The starting design was a 90-residue helical minibinder that laid its second and third helices against a helical stretch of its target, a YCII-related domain-containing protein.

Target sequence: MFLVILRYQKSMEEVEKYLDDHVVFLEKYYSLNKFICSGRQNPRTGGIILSCGKDKEEINSIIKEDPFYKKDIAKYEIIEFIPTKYKDGFEEFI

Starting binder sequence: GARAKFEKLLRGVRIAIKEYPGSEERSALVSLAKFIQDAIDAGDDPEREAQFHARRLAELFRRILRKVVEKEGVTPEGEEAARLAEEVLQ

All structures and effects described here were computed, and none was measured by experiment.

From helix 2 of the binder, Ser27 and the backbone of Ala28 hydrogen-bonded to target Asp21, and Ala28 rested against target Asp20 and Asp21. Binder Leu32 covered target Val24, while binder Phe35 lay across target Glu27, Lys28 and Ser31.

From helix 3, His53 touched target Ser31, Arg56 and Leu57 met target Glu27, Leu60 sat on target Val23 and Val24, and Ile64 leaned on target Asp20. Two salt bridges joined the chains, from binder Arg56 to target Glu27 and from binder Lys67 to target Asp20. Both chains had a serine at position 31, so the two need keeping apart. Each variant was made from the running best, which at first was this design.

When it came to mutating binder Lys67 to Ile, predicted binding to the target got far worse. The lysine had paired its positive charge with target Asp20, which the branched hydrocarbon of isoleucine cannot do. The variant could not be placed reliably on the target, so the lost salt bridge was a likely cause, though only an inferred one.

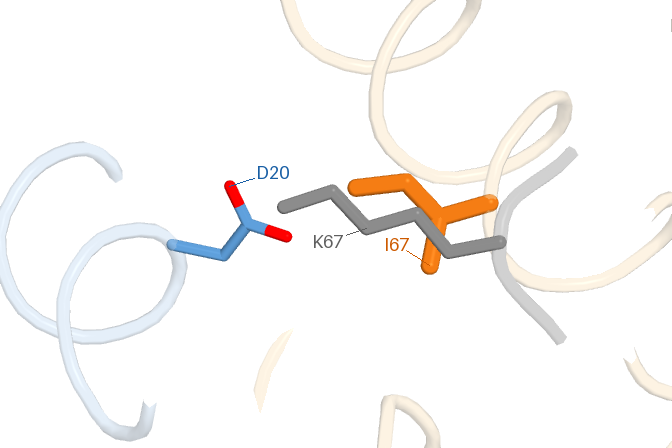
Binder Lys67 to Ile, with the old side chain in gray, the new one in orange and target Asp20 in blue. Throughout, dashed lines are the polar contacts of just the one model drawn; some don't hold up in repeat predictions, and the text doesn't count them.

Introduced into helix 2 of the binder, Ser31 to Lys gave a predicted affinity that was severely compromised. The small serine had only grazed target Val24, and with lysine there was no trustworthy model of the complex. A charged group is costly to strip of water, and a neighbour such as valine probably offered nothing in return.

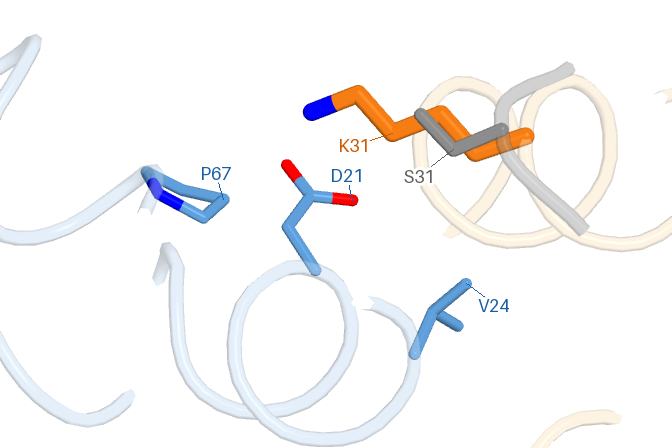
Binder Ser31 to Lys, shown with target Asp21, Val24 and Pro67.

Against the running best, binder Ile64 to Lys was predicted to bind far more weakly. The isoleucine on helix 3 had rested on target Asp20, so a lysine might have seemed a natural partner, yet no dependable binding arrangement emerged. Perhaps the compact, nonpolar bulk of isoleucine mattered more than a second positive charge beside an aspartate already paired with binder Lys67.

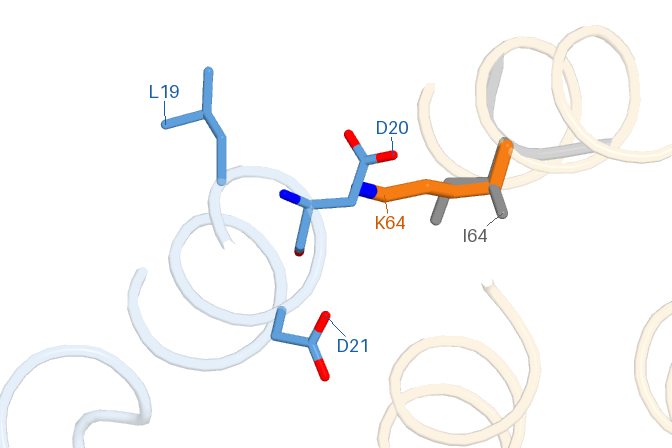
Binder Ile64 to Lys, laid onto the earlier design's pose, with target Leu19, Asp20 and Asp21.

With His53 to Asn in binder helix 3, modelled binding stayed about where it was. The histidine had touched target Ser31, whereas the shorter asparagine kept no consistent contact with the target. That touch apparently contributed little, and the mutation was not kept.

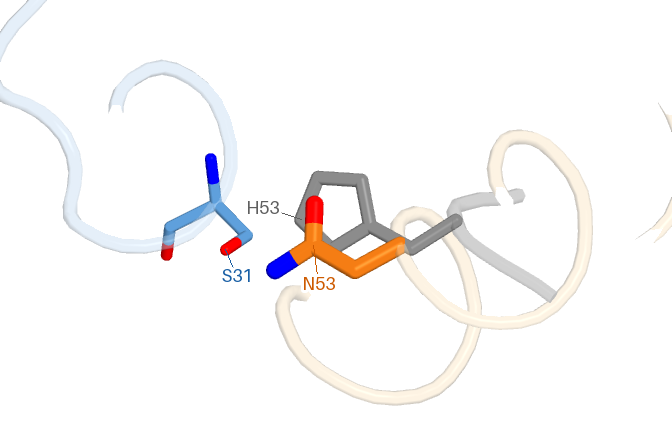
Binder His53 to Asn, shown with target Ser31.

Introduced together, binder Ser31 to Lys, Phe35 to Gln and Ile64 to Arg gave a much lower expected affinity. The original residues had reached target Val24, the patch around target Glu27 and Lys28, and target Asp20, respectively, but the variant's placement was too uncertain to read. Lys31 had been very damaging alone, so the result said little about the other two mutations.

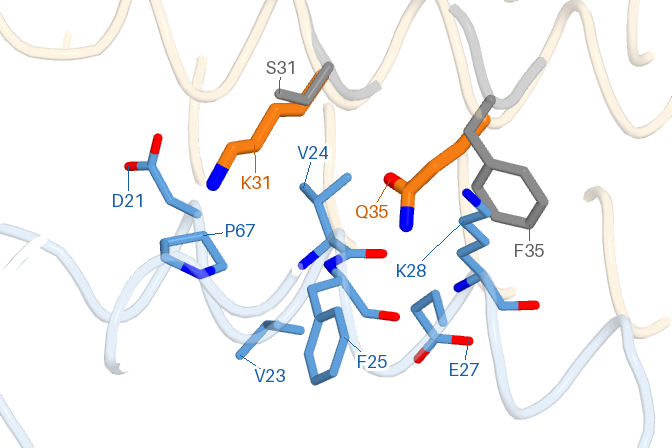
Binder Phe35 to Gln and Ser31 to Lys, laid onto the earlier design's pose, with target Asp21, Val23, Val24, Phe25, Glu27, Lys28 and Pro67.

Compared with the running best, binder Lys67 to Asn came out weaker in predicted binding. Asparagine is polar, but it is short and neutral and cannot replace a salt bridge to target Asp20. The complex again could not be modelled with confidence, suggesting that polarity alone was not enough here.

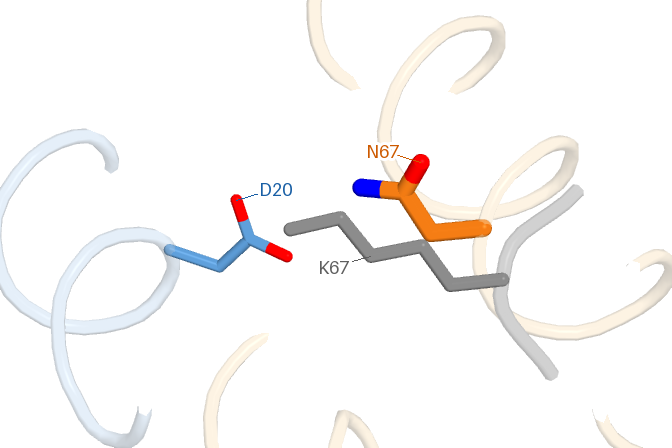
Binder Lys67 to Asn, shown with target Asp20.

As for Glu49 to Asn in binder helix 3, computed binding was essentially unchanged. The glutamate had only brushed target Asn33, and the asparagine found no lasting partner. The position seemed to lie at the fringe of the interface, and the starting design remained the running best.

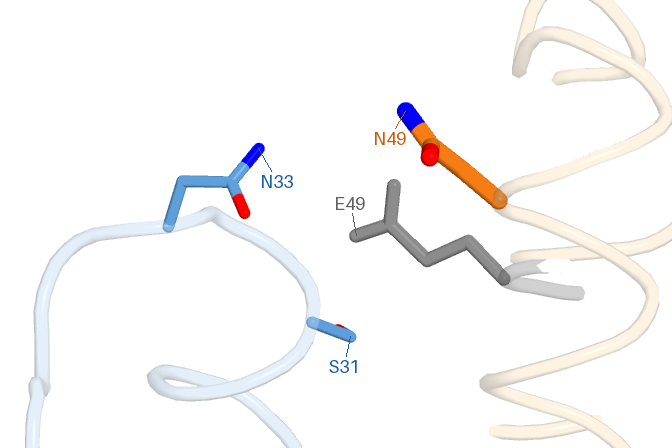
Binder Glu49 to Asn, shown with target Ser31 and Asn33.

Placed in binder helix 2, Phe35 to Leu gave a predicted affinity that was greatly improved. Leucine kept the contacts with target Glu27 and Lys28 and gave up the one with target Ser31, while the binder's own Ser31 now settled against target Val24. Glutamate and lysine have nonpolar stems on which a leucine can lie, and removing the rigid ring may have let the helix seat more snugly. This variant became the running best.

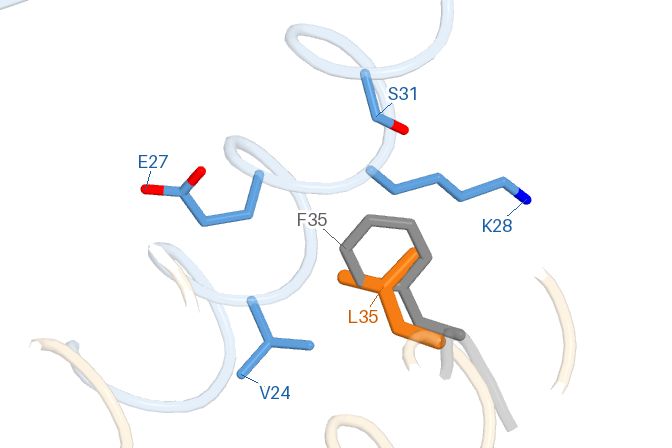
Binder Phe35 to Leu, shown with target Val24, Glu27, Lys28 and Ser31.

Set against this new running best, binder Lys67 to Met was far weaker in modelled binding, and it yielded no reliable complex. Methionine resembles lysine in being long and unbranched, but it has no charge to offer target Asp20. Together with the isoleucine and asparagine variants, this pointed to charge as the important property at position 67.

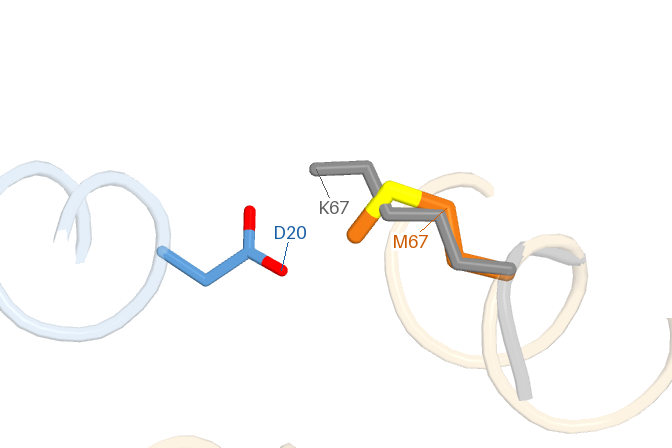
Binder Lys67 to Met, shown with target Asp20.

When binder Leu35 to Tyr, Arg56 to Lys and Leu60 to Val were combined, predicted binding got much worse. Tyr35 stayed on target Lys28 and hydrogen-bonded to target Ser31, but left target Glu27. Lys56 hardly reached that glutamate, so the arginine's salt bridge was gone. Val60 kept target Val23 but traded target Val24 for Glu27.

Elsewhere, binder Lys67 gained close contact with target Asp20, while binder Ser31 lost its seat on target Val24. The missing bridge and the thinner cover over that valine were plausible causes, although no single mutation could be blamed.

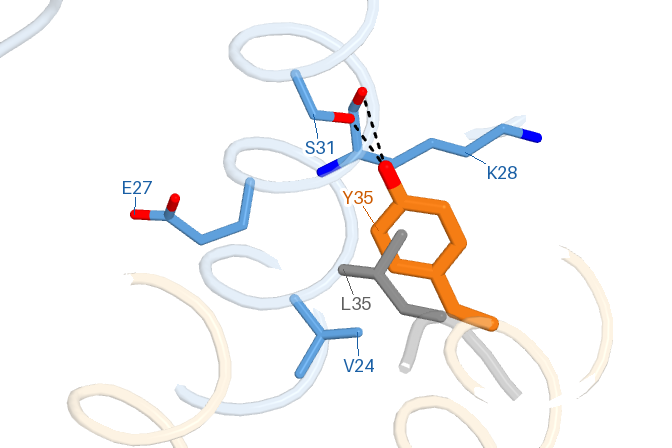
Binder Leu35 to Tyr, shown with target Val24, Glu27, Lys28 and Ser31.

Introduced into the binder, His53 to Leu gave a computed affinity that was roughly conserved. Leucine touched target Ser31 much as histidine had. With both a polar and a nonpolar replacement making little difference, the position looked tolerant, and histidine stayed.

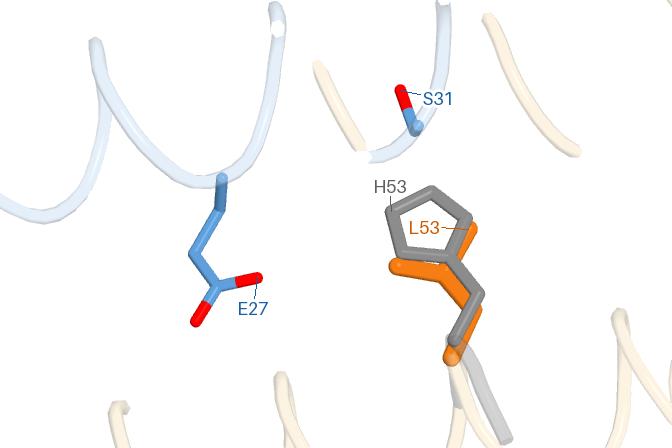
Binder His53 to Leu, shown with target Glu27 and Ser31.

Relative to the running best, binder Ser27 to Tyr was expected to bind far more weakly. The serine had hydrogen-bonded to target Asp21, whereas the tyrosine merely lay against it, and binder Ser31 lost its packing with target Val24. Tyrosine also has a hydroxyl, but carries it at the far end of a large ring, which probably overshot the aspartate and nudged helix 2 out of place.

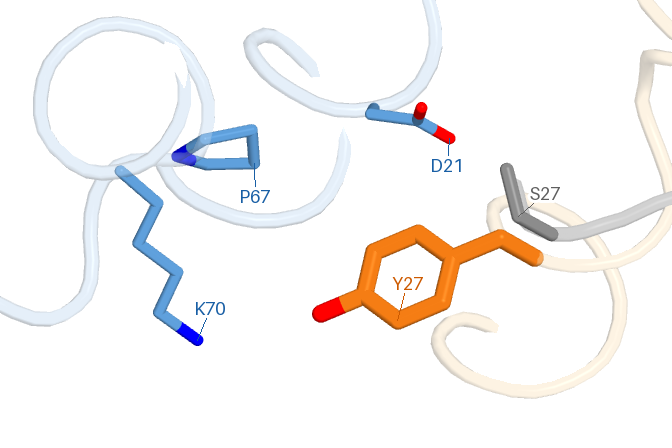
Binder Ser27 to Tyr, shown with target Asp21, Pro67 and Lys70.

When it came to Glu25 to Arg in binder helix 2, predicted binding got better. The glutamate had held a negative charge close to that of target Asp20, and the arginine formed a salt bridge with the same residue. One mutation thus appeared both to remove a repulsion and to add an attraction. Arg25 joined Leu35 in the running best.

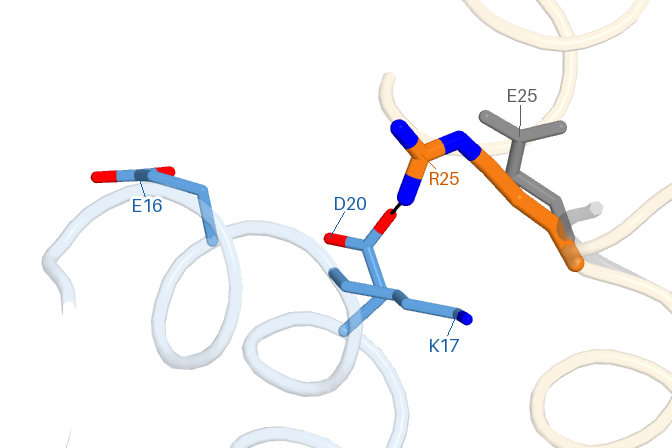
Binder Glu25 to Arg, shown with target Glu16, Lys17 and Asp20.

Made together in the binder, Arg25 to Lys, Ser31 to Met and Leu57 to Tyr gave an improved modelled affinity. Lys25 preserved the salt bridge to target Asp20 and also nestled against it, while Tyr57 lay on target Glu27 as the leucine had. Where binder Ser31 had met only target Val24, Met31 reached target Asp21, Val24, Phe25 and Pro67.

A flexible, uncharged side chain suits that largely nonpolar patch, which could explain why methionine was accommodated where the similarly long lysine had fared badly. None of the three mutations was tested alone, however, so the credit belonged to the set, and all were carried forward.

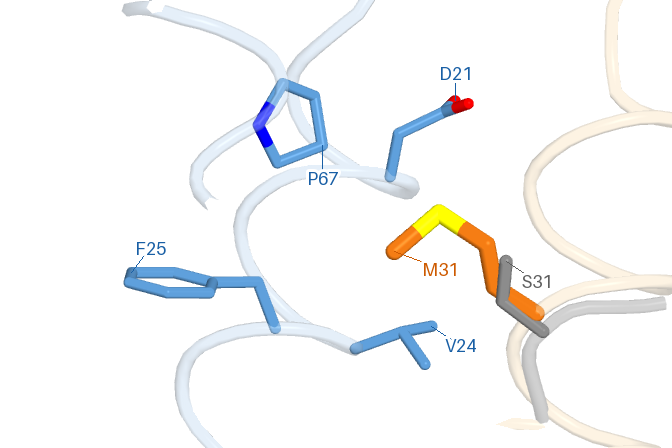
Binder Ser31 to Met, shown with target Asp21, Val24, Phe25 and Pro67.

Versus that running best, the combination of His53 to Leu, Tyr57 to Leu and Leu60 to Tyr in binder helix 3 was far weaker in predicted binding. Leu53 added target Glu27 to the existing contact with target Ser31, and Leu57 stayed on that glutamate. Tyr60 kept target Val23 but left target Val24, instead touching and hydrogen-bonding to target Glu27.

Leu53 had been harmless earlier and Leu57 had served in previous designs, so suspicion fell on Tyr60, although the variant did not isolate it. A new hydrogen bond may have been poor payment for lost nonpolar packing.

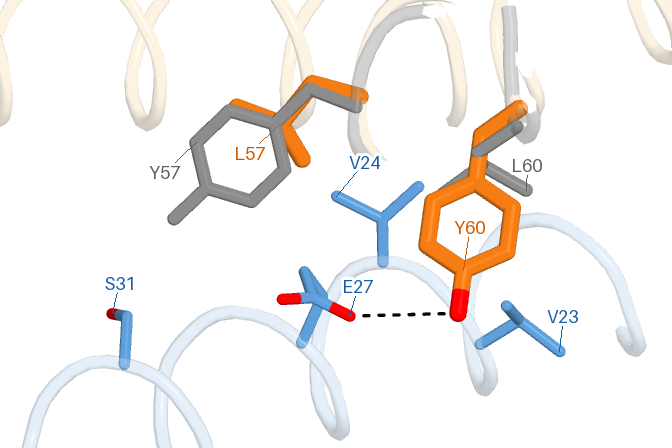
Binder Leu60 to Tyr and Tyr57 to Leu, shown with target Val23, Val24, Glu27 and Ser31.

With binder Leu35 to Ala, His53 to Asp and Tyr57 to Lys, computed binding got far worse. Alanine lost the leucine's hold on target Glu27 and Lys28. Asp53 hydrogen-bonded to target Ser31, which the histidine had simply touched, but brought a negative charge near target Glu27. Lys57 gave up the tyrosine's contact with that glutamate and also hydrogen-bonded to target Ser31, while binder Leu60 picked up a contact with target Glu27. Lost packing and charge repulsion probably outweighed these additions, though their shares could not be separated.

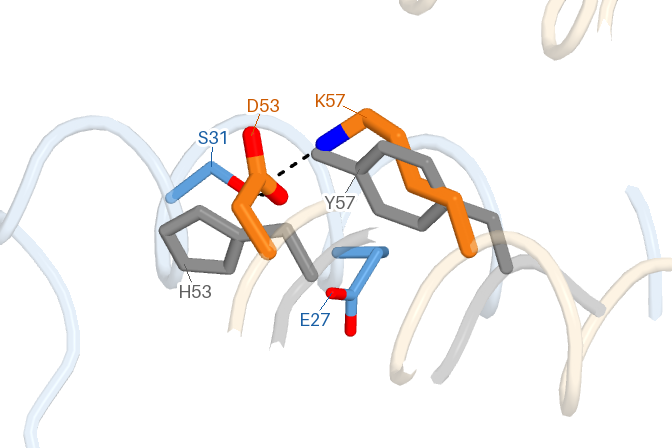
Binder Tyr57 to Lys and His53 to Asp, shown with target Glu27 and Ser31.

The best design overall differed from the start by Glu25 to Lys, Ser31 to Met, Phe35 to Leu and Leu57 to Tyr. It was predicted to bind far better than the starting design, and its interface was modelled with confidence.

Final binder sequence: GARAKFEKLLRGVRIAIKEYPGSEKRSALVMLAKLIQDAIDAGDDPEREAQFHARRYAELFRRILRKVVEKEGVTPEGEEAARLAEEVLQ

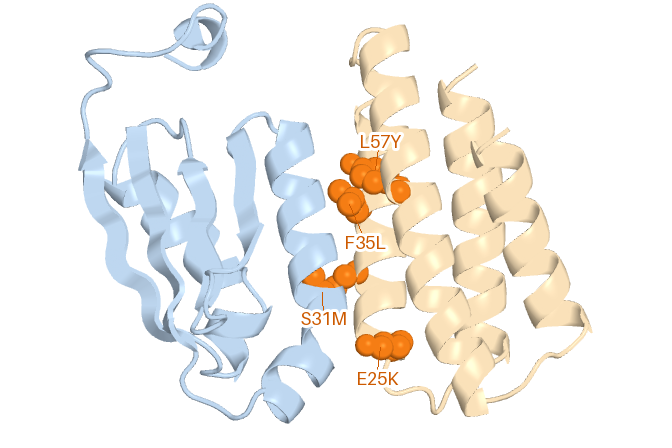
The whole final complex, with the target in pale blue, the binder in pale orange and the side chains that differ from the start as orange spheres.

Taken together, the predictions favored a binder that answered the target's acidic residues while covering the nonpolar surface between them. Target Asp20 was best served by lysine at binder position 67 and lysine or arginine at 25, with isoleucine kept at 64. Target Asp21 suited a small hydrogen-bonding serine at binder position 27, supported by the backbone of binder Ala28. Target Glu27 paired with binder Arg56 and lay against binder Tyr57, though neither position was varied alone.

Around target Val24, the favored binder side chains were uncharged and nonpolar: methionine at 31 and leucine at 32 and 60, with the caveat that Met31 arrived in a group, Leu60 was only replaced in groups and Leu32 was never changed. At binder position 35, leucine was strongly preferred to phenylalanine, while the single mutations at 49 and 53 made little difference. The predictions argued against removing the charge at binder position 67, putting lysine at 31 or 64, putting a bulky ring at 27, or placing acidic side chains beside the target's own. They also gave no reason to trade established packing for an extra hydrogen bond.